# Designing a minibinder against a HicB family antitoxin

The target was a type II toxin-antitoxin system HicB family antitoxin.

Target sequence: MTLRTQQFIEKMLGQAEYKLDDSIGEWIGWVDGFPGVYAQGEDVETVRQQLAEVLEEYLFLSFQKKQEVPGFELKILHHAEAN

Starting binder sequence: GEEEEKKLSKEAKEILKEILKNSKSPKAADLILNAMKELSKSDQKALAKVLQKKLPQLKGILEMFLKDPEGFKSPEYQRNFLRQAKKAIKKHSQ

Here is the predicted structure of the unmutated complex.
């Protein structure tokens, strides 16, 4: 995983929102603007780690499909793709 | 709740029964995923709201679906839905 990818994930995690569901004692976290980037767990740190994993998978699949990712510029992938 | 359950089609009510029958098994997550892909938009919304009350361990996961049902068409979303739902079901069963 590239340095730019790690920086992007850290930026997105900084924008994550969290709330506690008192009924089950579980935290849920998500990143607005990224459908399906959410996680649930026992504390904020656990949820943050899972959000990072979800974002990594999102980027990997998007790169594989050469699809645009909101806020991530694909120009670096173009240069890396050159033979 | 009870009011949302009355809005379900016969098809959706049968699926709800099967989901609740399997509520302590990871299979419930697969049943829910299939329902949210195959049912009408009206049934999807009503079923999700009923499940939020009957399966509180999935409340947050289903809230995210209700915020953006169209986004659920994404394979990335569906993959994460299964991952999070199965984990929540397994933890609740302990």
């Amino acid at each position: 995983m590239t340095l730019r990818t790690q920086q992007f994930i850290e930026k997105m995690l900084g924008q994550a929102e969290y709330k506690l569901d008192d009924s089950i004692g579980e935290w849920i976290g998500w990143v607005d603007g990224f459908p399906g980037v959410y996680a649930q767990g026992e504390d904020v740190e656990t949820v943050r780690q899972q959000l990072a994993e979800v974002l990594e998978e999102y980027l990997f699949l998007s790169f594989q499909k050469k699809q645009e990712v909101p806020g991530f510029e694909l120009k670096i992938l173009h240069h890396a793709e050159a033979n | 709740g009870e009011e949302e359950e009355k809005k379900l089609s016969k098809e959706a009510k049968e699926i709800l029964k099967e989901i609740l029958k399997n509520s302590k098994s990871p299979k419930a997550a697969d049943l829910i995923l299939n329902a949210m892909k195959e049912l009408s938009k009206s049934d999807q919304k009503a079923l999700a709201k009923v499940l939020q009350k009957k399966l509180p361990q999935l409340k947050g996961i289903l809230e995210m679906f209700l915020k953006d049902p169209e986004g659920f068409k994404s394979p990335e979303y569906q993959r994460n839905f299964l991952r999070q739902a199965k984990k929540a079901i397994k933890k609740h069963s302990q």

All structures and effects on binding described here were computed, not measured in an experiment.

## The polar edge of the target's sheet

The first variant combined Gln57→Lys + Pro75→Glu + Lys91→Arg. Binder Gln57 had grazed target Ile24 and Gln40, Pro75 had brushed target Lys65, and Lys91 had rested against target Glu26 in a salt bridge. The variant outperformed the starting design in silico, and all three replacements were carried forward.

Binder Lys57 made a backbone hydrogen bond with target Gln40, and Glu75 paired with target Lys65. Arg91 kept the salt bridge and also bonded to the backbone of target Gln40, as its broad guanidinium group can serve several acceptors at once. Elsewhere, binder Ile61, Asp68 and His92 gained contacts with target Gln40, Pro35 and Glu26, respectively. The richer polar network probably helped, although no single replacement could be credited.

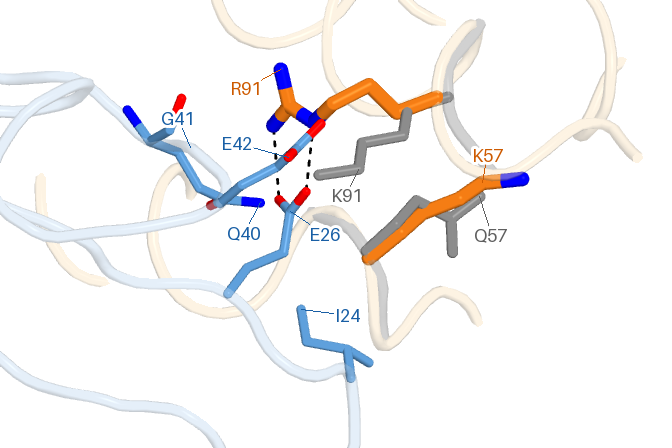
Lys91→Arg and Gln57→Lys near target Ile24, Glu26, Gln40 and Glu42, with old side chains in gray, new ones in orange and target residues in blue. The close-ups each come from a single predicted structure, whose polar contacts are dashed; the text follows the consensus of the predictions, so the two can differ.

Glu63→Ile replaced the binder's salt-bridge partner for target Lys19. Predicted affinity was lower than for the best design so far. Isoleucine found no lasting contact, and several packing contacts elsewhere disappeared. A new salt bridge between binder Lys59 and target Asp21 apparently did not make up for these losses.

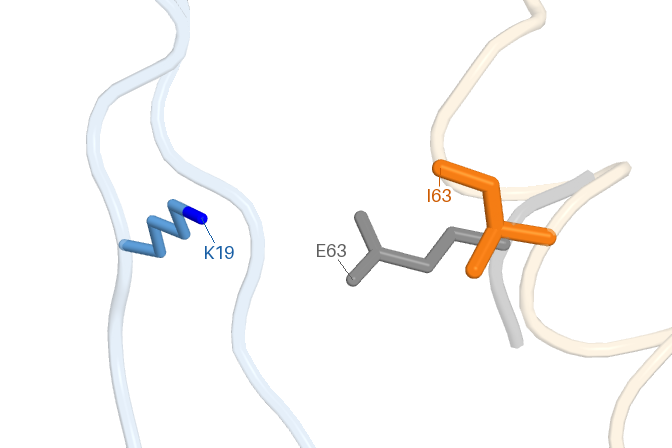
Glu63→Ile beside target Lys19.

Lys87→His altered a binder residue that now only skimmed target Gln50. This variant underperformed in silico by a wide margin. Histidine made the same faint contact, so the local picture did not explain the result. Farther away, binder Ile61, Met64 and Asp68 lost their packing against target Gln40, Ile28 and Pro35, respectively.

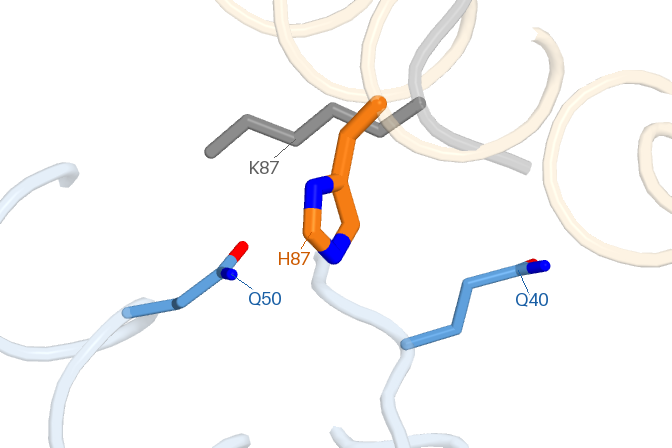
Lys87→His with target Gln40 and Gln50.

Gln84→Met changed a binder residue with two roles: it lay against target Tyr38 and Ala39, and it hydrogen-bonded to target Gln50 and the Gln40 backbone. Predicted affinity fell. Methionine preserved the packing but made neither hydrogen bond, which suggested that filling the space was only part of the job. Exposed backbone groups on a strand generally need a polar partner once a binder displaces their water.

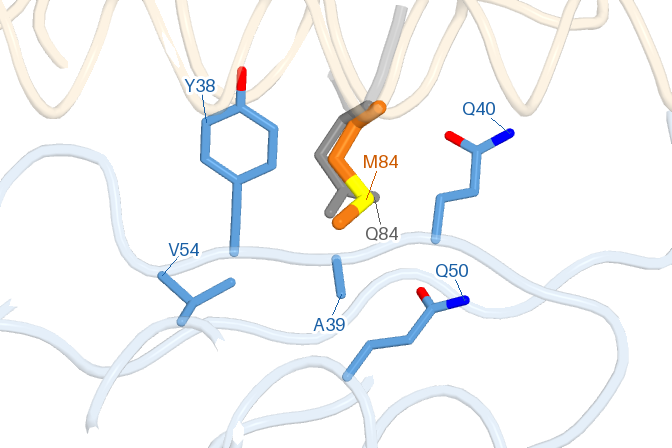
Gln84→Met among target Tyr38, Ala39, Gln40 and Gln50.

In Arg91→Leu, a hydrophobic side chain took the place of the arginine that linked target Glu26 and the Gln40 backbone. The result was a much lower predicted affinity. Leucine scarcely reached target Glu26, and although binder Lys87 picked up a bond to the target's Gln40 backbone, packing was lost elsewhere. The position seemed to need length and positive charge.

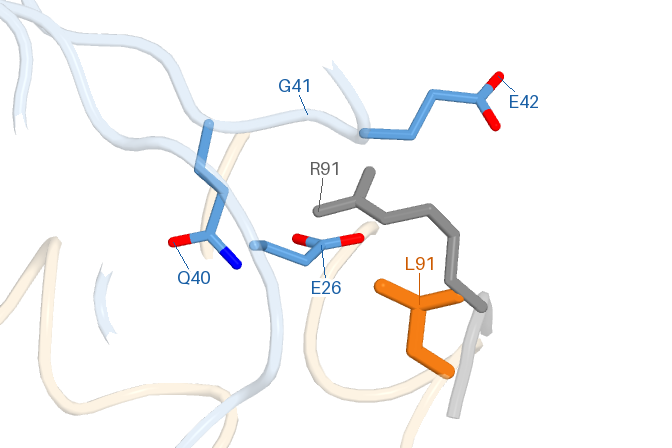
Arg91→Leu near target Glu26, Gln40 and Glu42.

The next variant carried Lys57→Glu + Gly60→Asp + Phe81→Leu. Binder Lys57 had made a backbone hydrogen bond with target Gln40, Gly60 had lightly touched target Ile28 and Gln40, and Phe81 had grazed target Tyr38. It greatly underperformed the best design so far in silico, and no bound arrangement could be modelled reliably. Adding two carboxylates near a surface bearing target Asp21 and Glu26 may have caused repulsion, but there were no dependable contacts to confirm this.

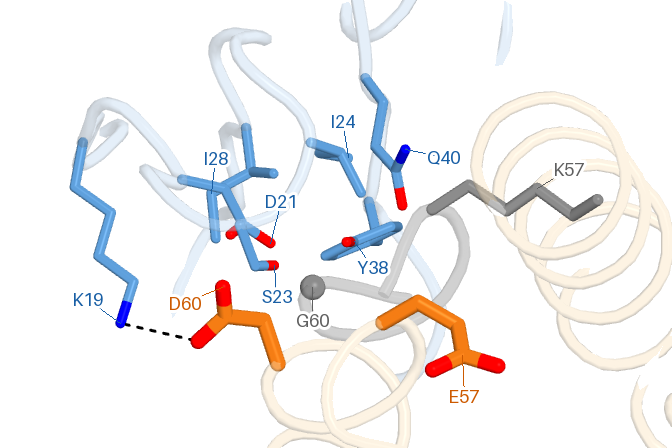
Gly60→Asp and Lys57→Glu with target Asp21, Ile24, Ile28 and Gln40.

## The target's Pro35 loop and the adjoining sheet

Gly71→Ala added a methyl group where the binder only just met target Pro35. Predicted affinity rose, and this variant became the best design so far. Alanine settled against the proline ring, while binder Asp68 gave up its own contact there. A small nonpolar group probably suited the ring's hydrocarbon face, and alanine may also have steadied its helix, since it favors that conformation more than glycine does.

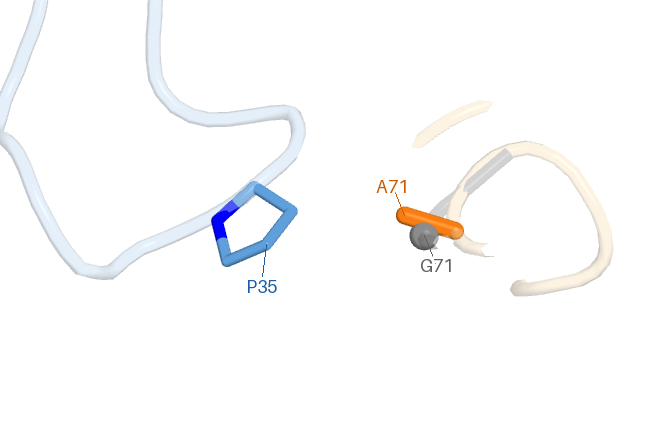
Gly71→Ala next to target Pro35.

Gln84→Leu put a branched hydrocarbon in place of the amide that covered target Tyr38 and Ala39 and bonded to target Gln40 and Gln50. The variant underperformed severely in silico and yielded no trustworthy model of the complex. Like methionine, leucine could not supply the hydrogen bonds, and its less adaptable shape may have been a further obstacle.

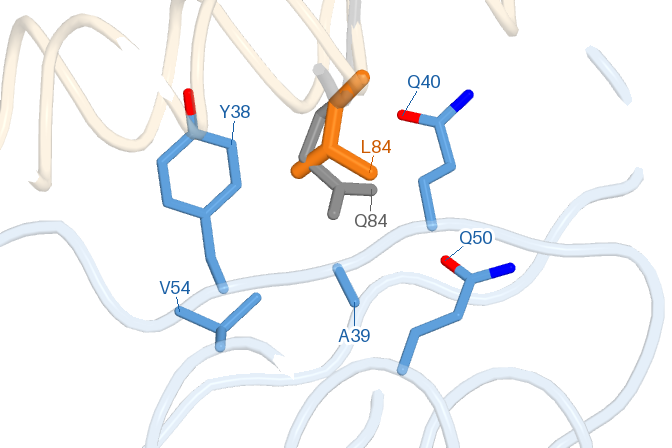
Gln84→Leu with target Tyr38, Ala39, Gln40 and Gln50.

Lys57→Arg + Arg83→Gly + His92→Leu came next. Binder Lys57 had its backbone hydrogen bond with target Gln40, Arg83 was paired in this model with target Glu53, and His92 leaned on and hydrogen-bonded to target Glu26. Predicted affinity was lower. Arg57 kept the backbone bond and added a salt bridge to target Glu26, but neither Gly83 nor Leu92 held a stable contact, and binder Arg79 lost its salt bridge to target Glu57. The lost polar contacts, perhaps together with a glycine loosening the helix, likely outweighed the gain.

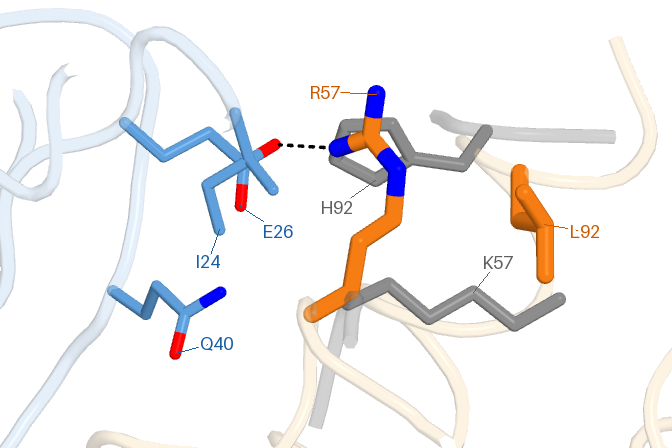
Lys57→Arg and His92→Leu near target Ile24, Glu26 and Gln40.

Another variant joined Gly60→Ser + Glu75→Asp + Arg91→Lys. Binder Gly60 had sat at the fringe of target Ile28 and Gln40, Glu75 had paired with target Lys65, and Arg91 had engaged target Glu26 and the Gln40 backbone. Predicted affinity dropped sharply.

Both salt bridges survived, and Ser60 pressed against target Ile28. However, Lys91 lacked arginine's backbone bond, binder Lys57 and Ile61 lost their hold on target Gln40, and Met64 left target Ile28. Preserving charge was evidently not enough, possibly because the network around target Gln40 depended on exact shape.

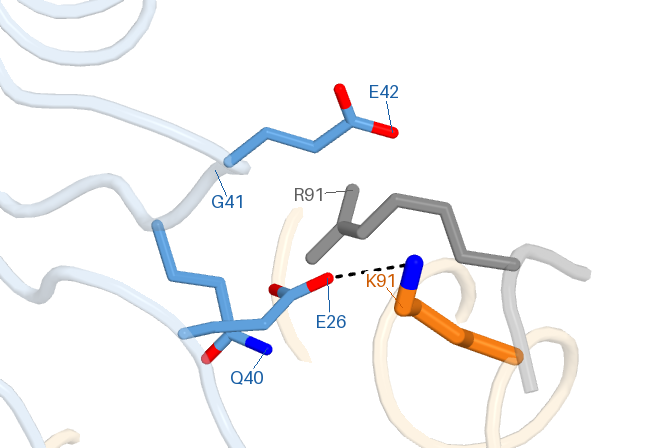
Arg91→Lys alongside target Glu26, Gln40 and Glu42.

Arg91→Glu reversed the charge of the binder residue spanning target Glu26 and the Gln40 backbone. In silico, it heavily underperformed the best design so far. The new carboxylate lay close to that of target Glu26, and neighboring binder His92 stopped packing there. Repulsion was the likely cause, compounded by the loss of arginine's bonds that the leucine variant had also suffered.

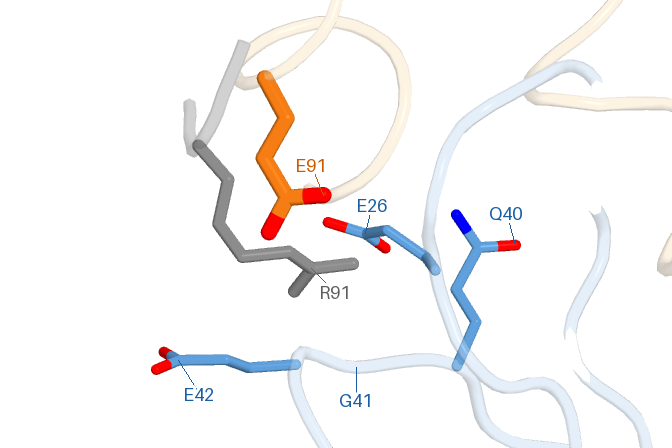
Arg91→Glu with target Glu26, Gln40 and Glu42.

## The target's helix face

Glu76→Ile replaced a binder residue that lay across target Tyr58 and Leu61 and formed a salt bridge with target Lys65. The variant outperformed the best design so far in silico, and the replacement was kept. Isoleucine nestled against target Glu57, Tyr58 and Leu61, although the old salt bridge was gone, as was one between binder Arg79 and target Glu57. An aromatic ring and a leucine probably made better neighbors for a hydrocarbon than for a carboxylate, and binder Glu75 remained available to pair with target Lys65.

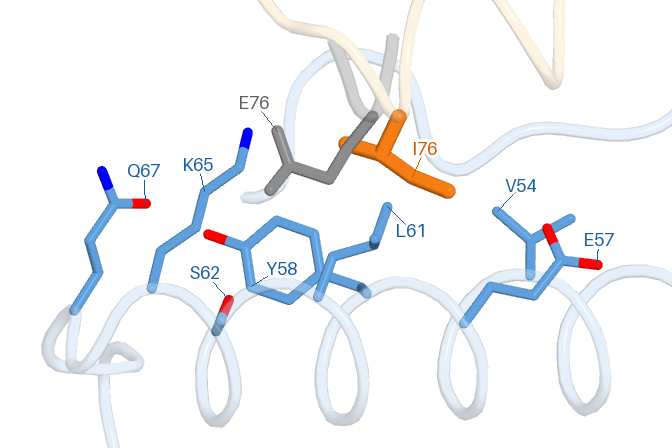
Glu76→Ile among target Glu57, Tyr58, Leu61 and Lys65.

Lys67→Ile + Asn80→Ile + Arg83→Lys was then built on that design. Binder Lys67 had brushed target Trp30, Asn80 had bonded to the backbone of target Gly36 and Tyr38 while touching target Val54, and Arg83 now paired with target Glu57. Predicted affinity was far lower.

The binder shifted on the target and lost its salt bridge from Glu63 to target Lys19. Ile67 had no consistent partner, Lys83 retained the charge pair, and Ile80 lay against target Val54 and Tyr58 without the backbone bonds. Asparagine's bonds may have held the binder in register, though that replacement was not tested alone.

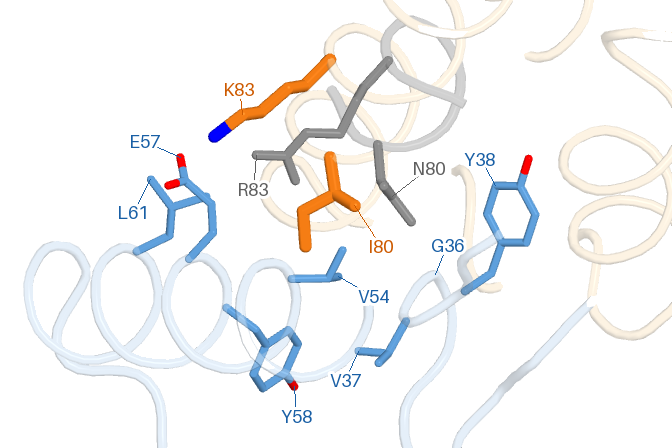
Asn80→Ile and Arg83→Lys near target Gly36, Tyr38, Val54, Glu57 and Tyr58.

## The strand around target Tyr38

Gly60→Lys + Tyr77→Ala + His92→Phe changed three separate binder sites. Gly60 had grazed target Ile28 and Gln40, Tyr77 had covered target Pro35, Gly36 and Tyr38, and His92 had bonded to target Glu26. The combination underperformed in silico by a large margin.

Lys60 stretched over target Ile28 and Tyr38, and Phe92 met target Ile24, but Ala77 hardly reached target Gly36. Binder Lys57, Glu63 and Met64 each lost a contact. Removing the tyrosine ring and crowding position 60 were both plausible causes, and this variant could not separate them.

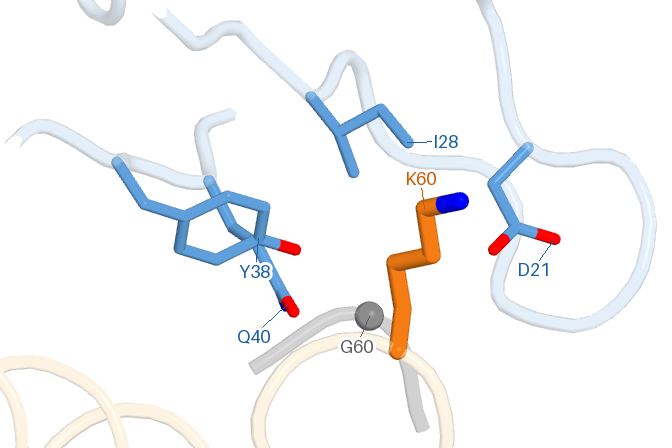
Gly60→Lys with target Asp21, Ile28, Tyr38 and Gln40.

Phe81→Trp enlarged a binder ring that made only glancing contact with target Tyr38. Lower predicted affinity followed. Tryptophan did lie against the tyrosine, and binder Arg79 regained its salt bridge to target Glu57, but Ile76 and Arg91 lost packing against target Glu57 and Glu42, respectively. The bulkier ring may have nudged the helix that carried all these binder residues.

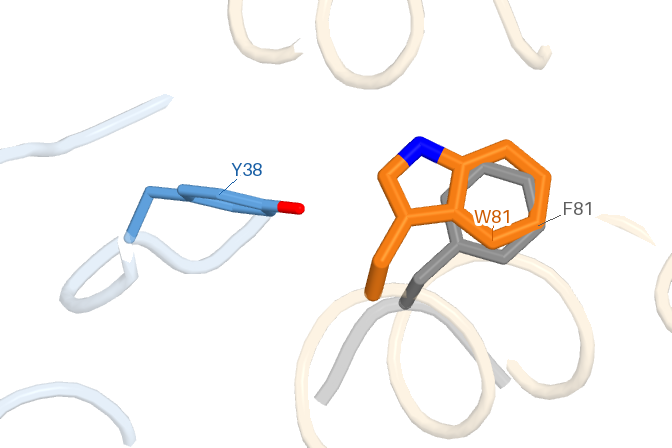
Phe81→Trp beside target Tyr38.

Gln84→Met was tried again, now with Ala71 and Ile76 in the binder. The glutamine still rested on target Tyr38 and Ala39 and bonded to target Gln40 and Gln50. This time predicted affinity was much lower than for the best design so far. Methionine again kept only the packing, and binder Arg91 also let go of the target's Gln40 backbone and Glu42, which may account for the larger penalty.

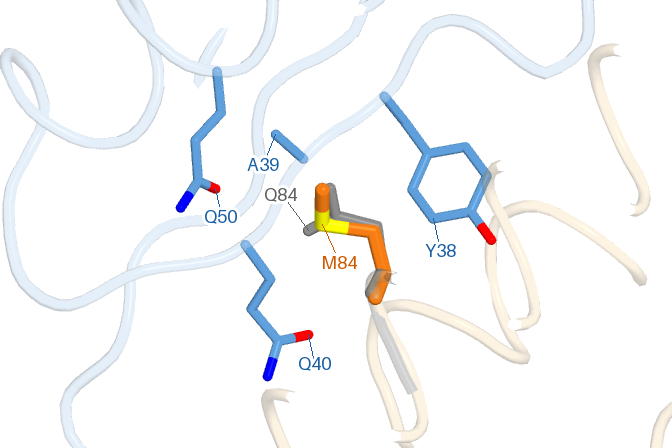
Gln84→Met with target Tyr38, Ala39, Gln40 and Gln50.

Gln84→Arg offered a longer, charged hydrogen-bond donor in place of the glutamine that contacted target Tyr38, Ala39, Gln40 and Gln50. It underperformed in silico. Arginine retained the packing and the bond to target Gln50 but missed the target's Gln40 backbone, and binder Lys57 and Arg91 lost their bonds to that residue too. No replacement at position 84 reproduced the backbone bond, which suggested that glutamine's length and amide group mattered together.

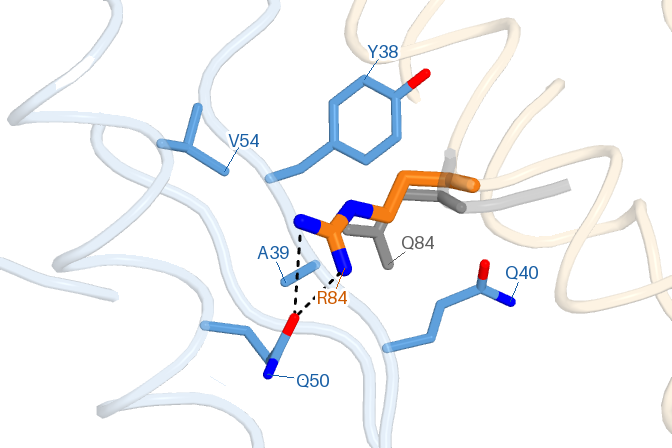
Gln84→Arg among target Tyr38, Ala39, Gln40 and Gln50.

## What the target's surface asks of a binder

The best design overall carried Gln57→Lys + Gly71→Ala + Pro75→Glu + Glu76→Ile + Lys91→Arg. Its predicted affinity was far higher than that of the starting design, and its interface was modelled with confidence.

Final binder sequence: GEEEEKKLSKEAKEILKEILKNSKSPKAADLILNAMKELSKSDQKALAKVLQKKLPKLKGILEMFLKDPEAFKSEIYQRNFLRQAKKAIKRHSQ

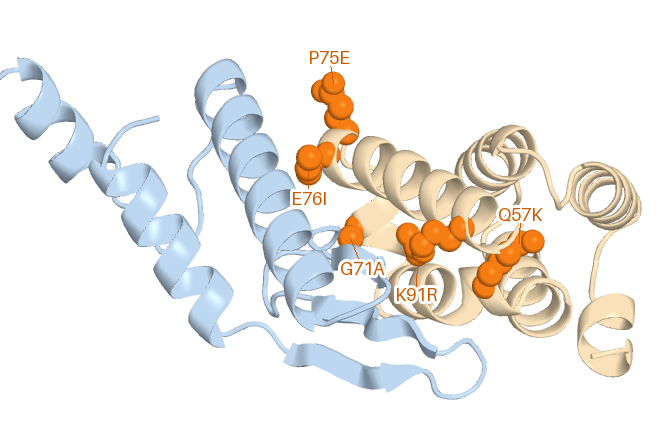
The whole final complex, with the target in pale blue, the binder in pale orange and side chains that differ from the start as orange spheres.

The predictions favored a binder that satisfied the target's backbone from Gly36 to Gln40. Glutamine at binder position 84 had the most direct support, along with arginine at 91, which reached both that backbone and target Glu26. Binder Asn80, Lys57 and His92 extended the polar network, although they were changed only in combinations.

Beside those bonds, the predictions favored nonpolar groups of suitable size: alanine at binder position 71 against target Pro35, and isoleucine at 76 against target Tyr58 and Leu61. Binder Ile61, Met64 and Tyr77 surrounded target Tyr38. Complementary charges completed the modelled interface, with binder Glu63, Glu75 and Arg83 facing target Lys19, Lys65 and Glu57, respectively.

The predictions disfavored an acidic or hydrophobic residue at binder position 91, every tested substitute for Gln84, isoleucine at 63, tryptophan at 81 and, for unclear reasons, histidine at 87. Every variant that gave binder Gly60 a side chain also had much lower predicted affinity, though always alongside other replacements. Added packing tended to help only when it left the hydrogen bonds to the target's backbone intact, and even then it was no guarantee.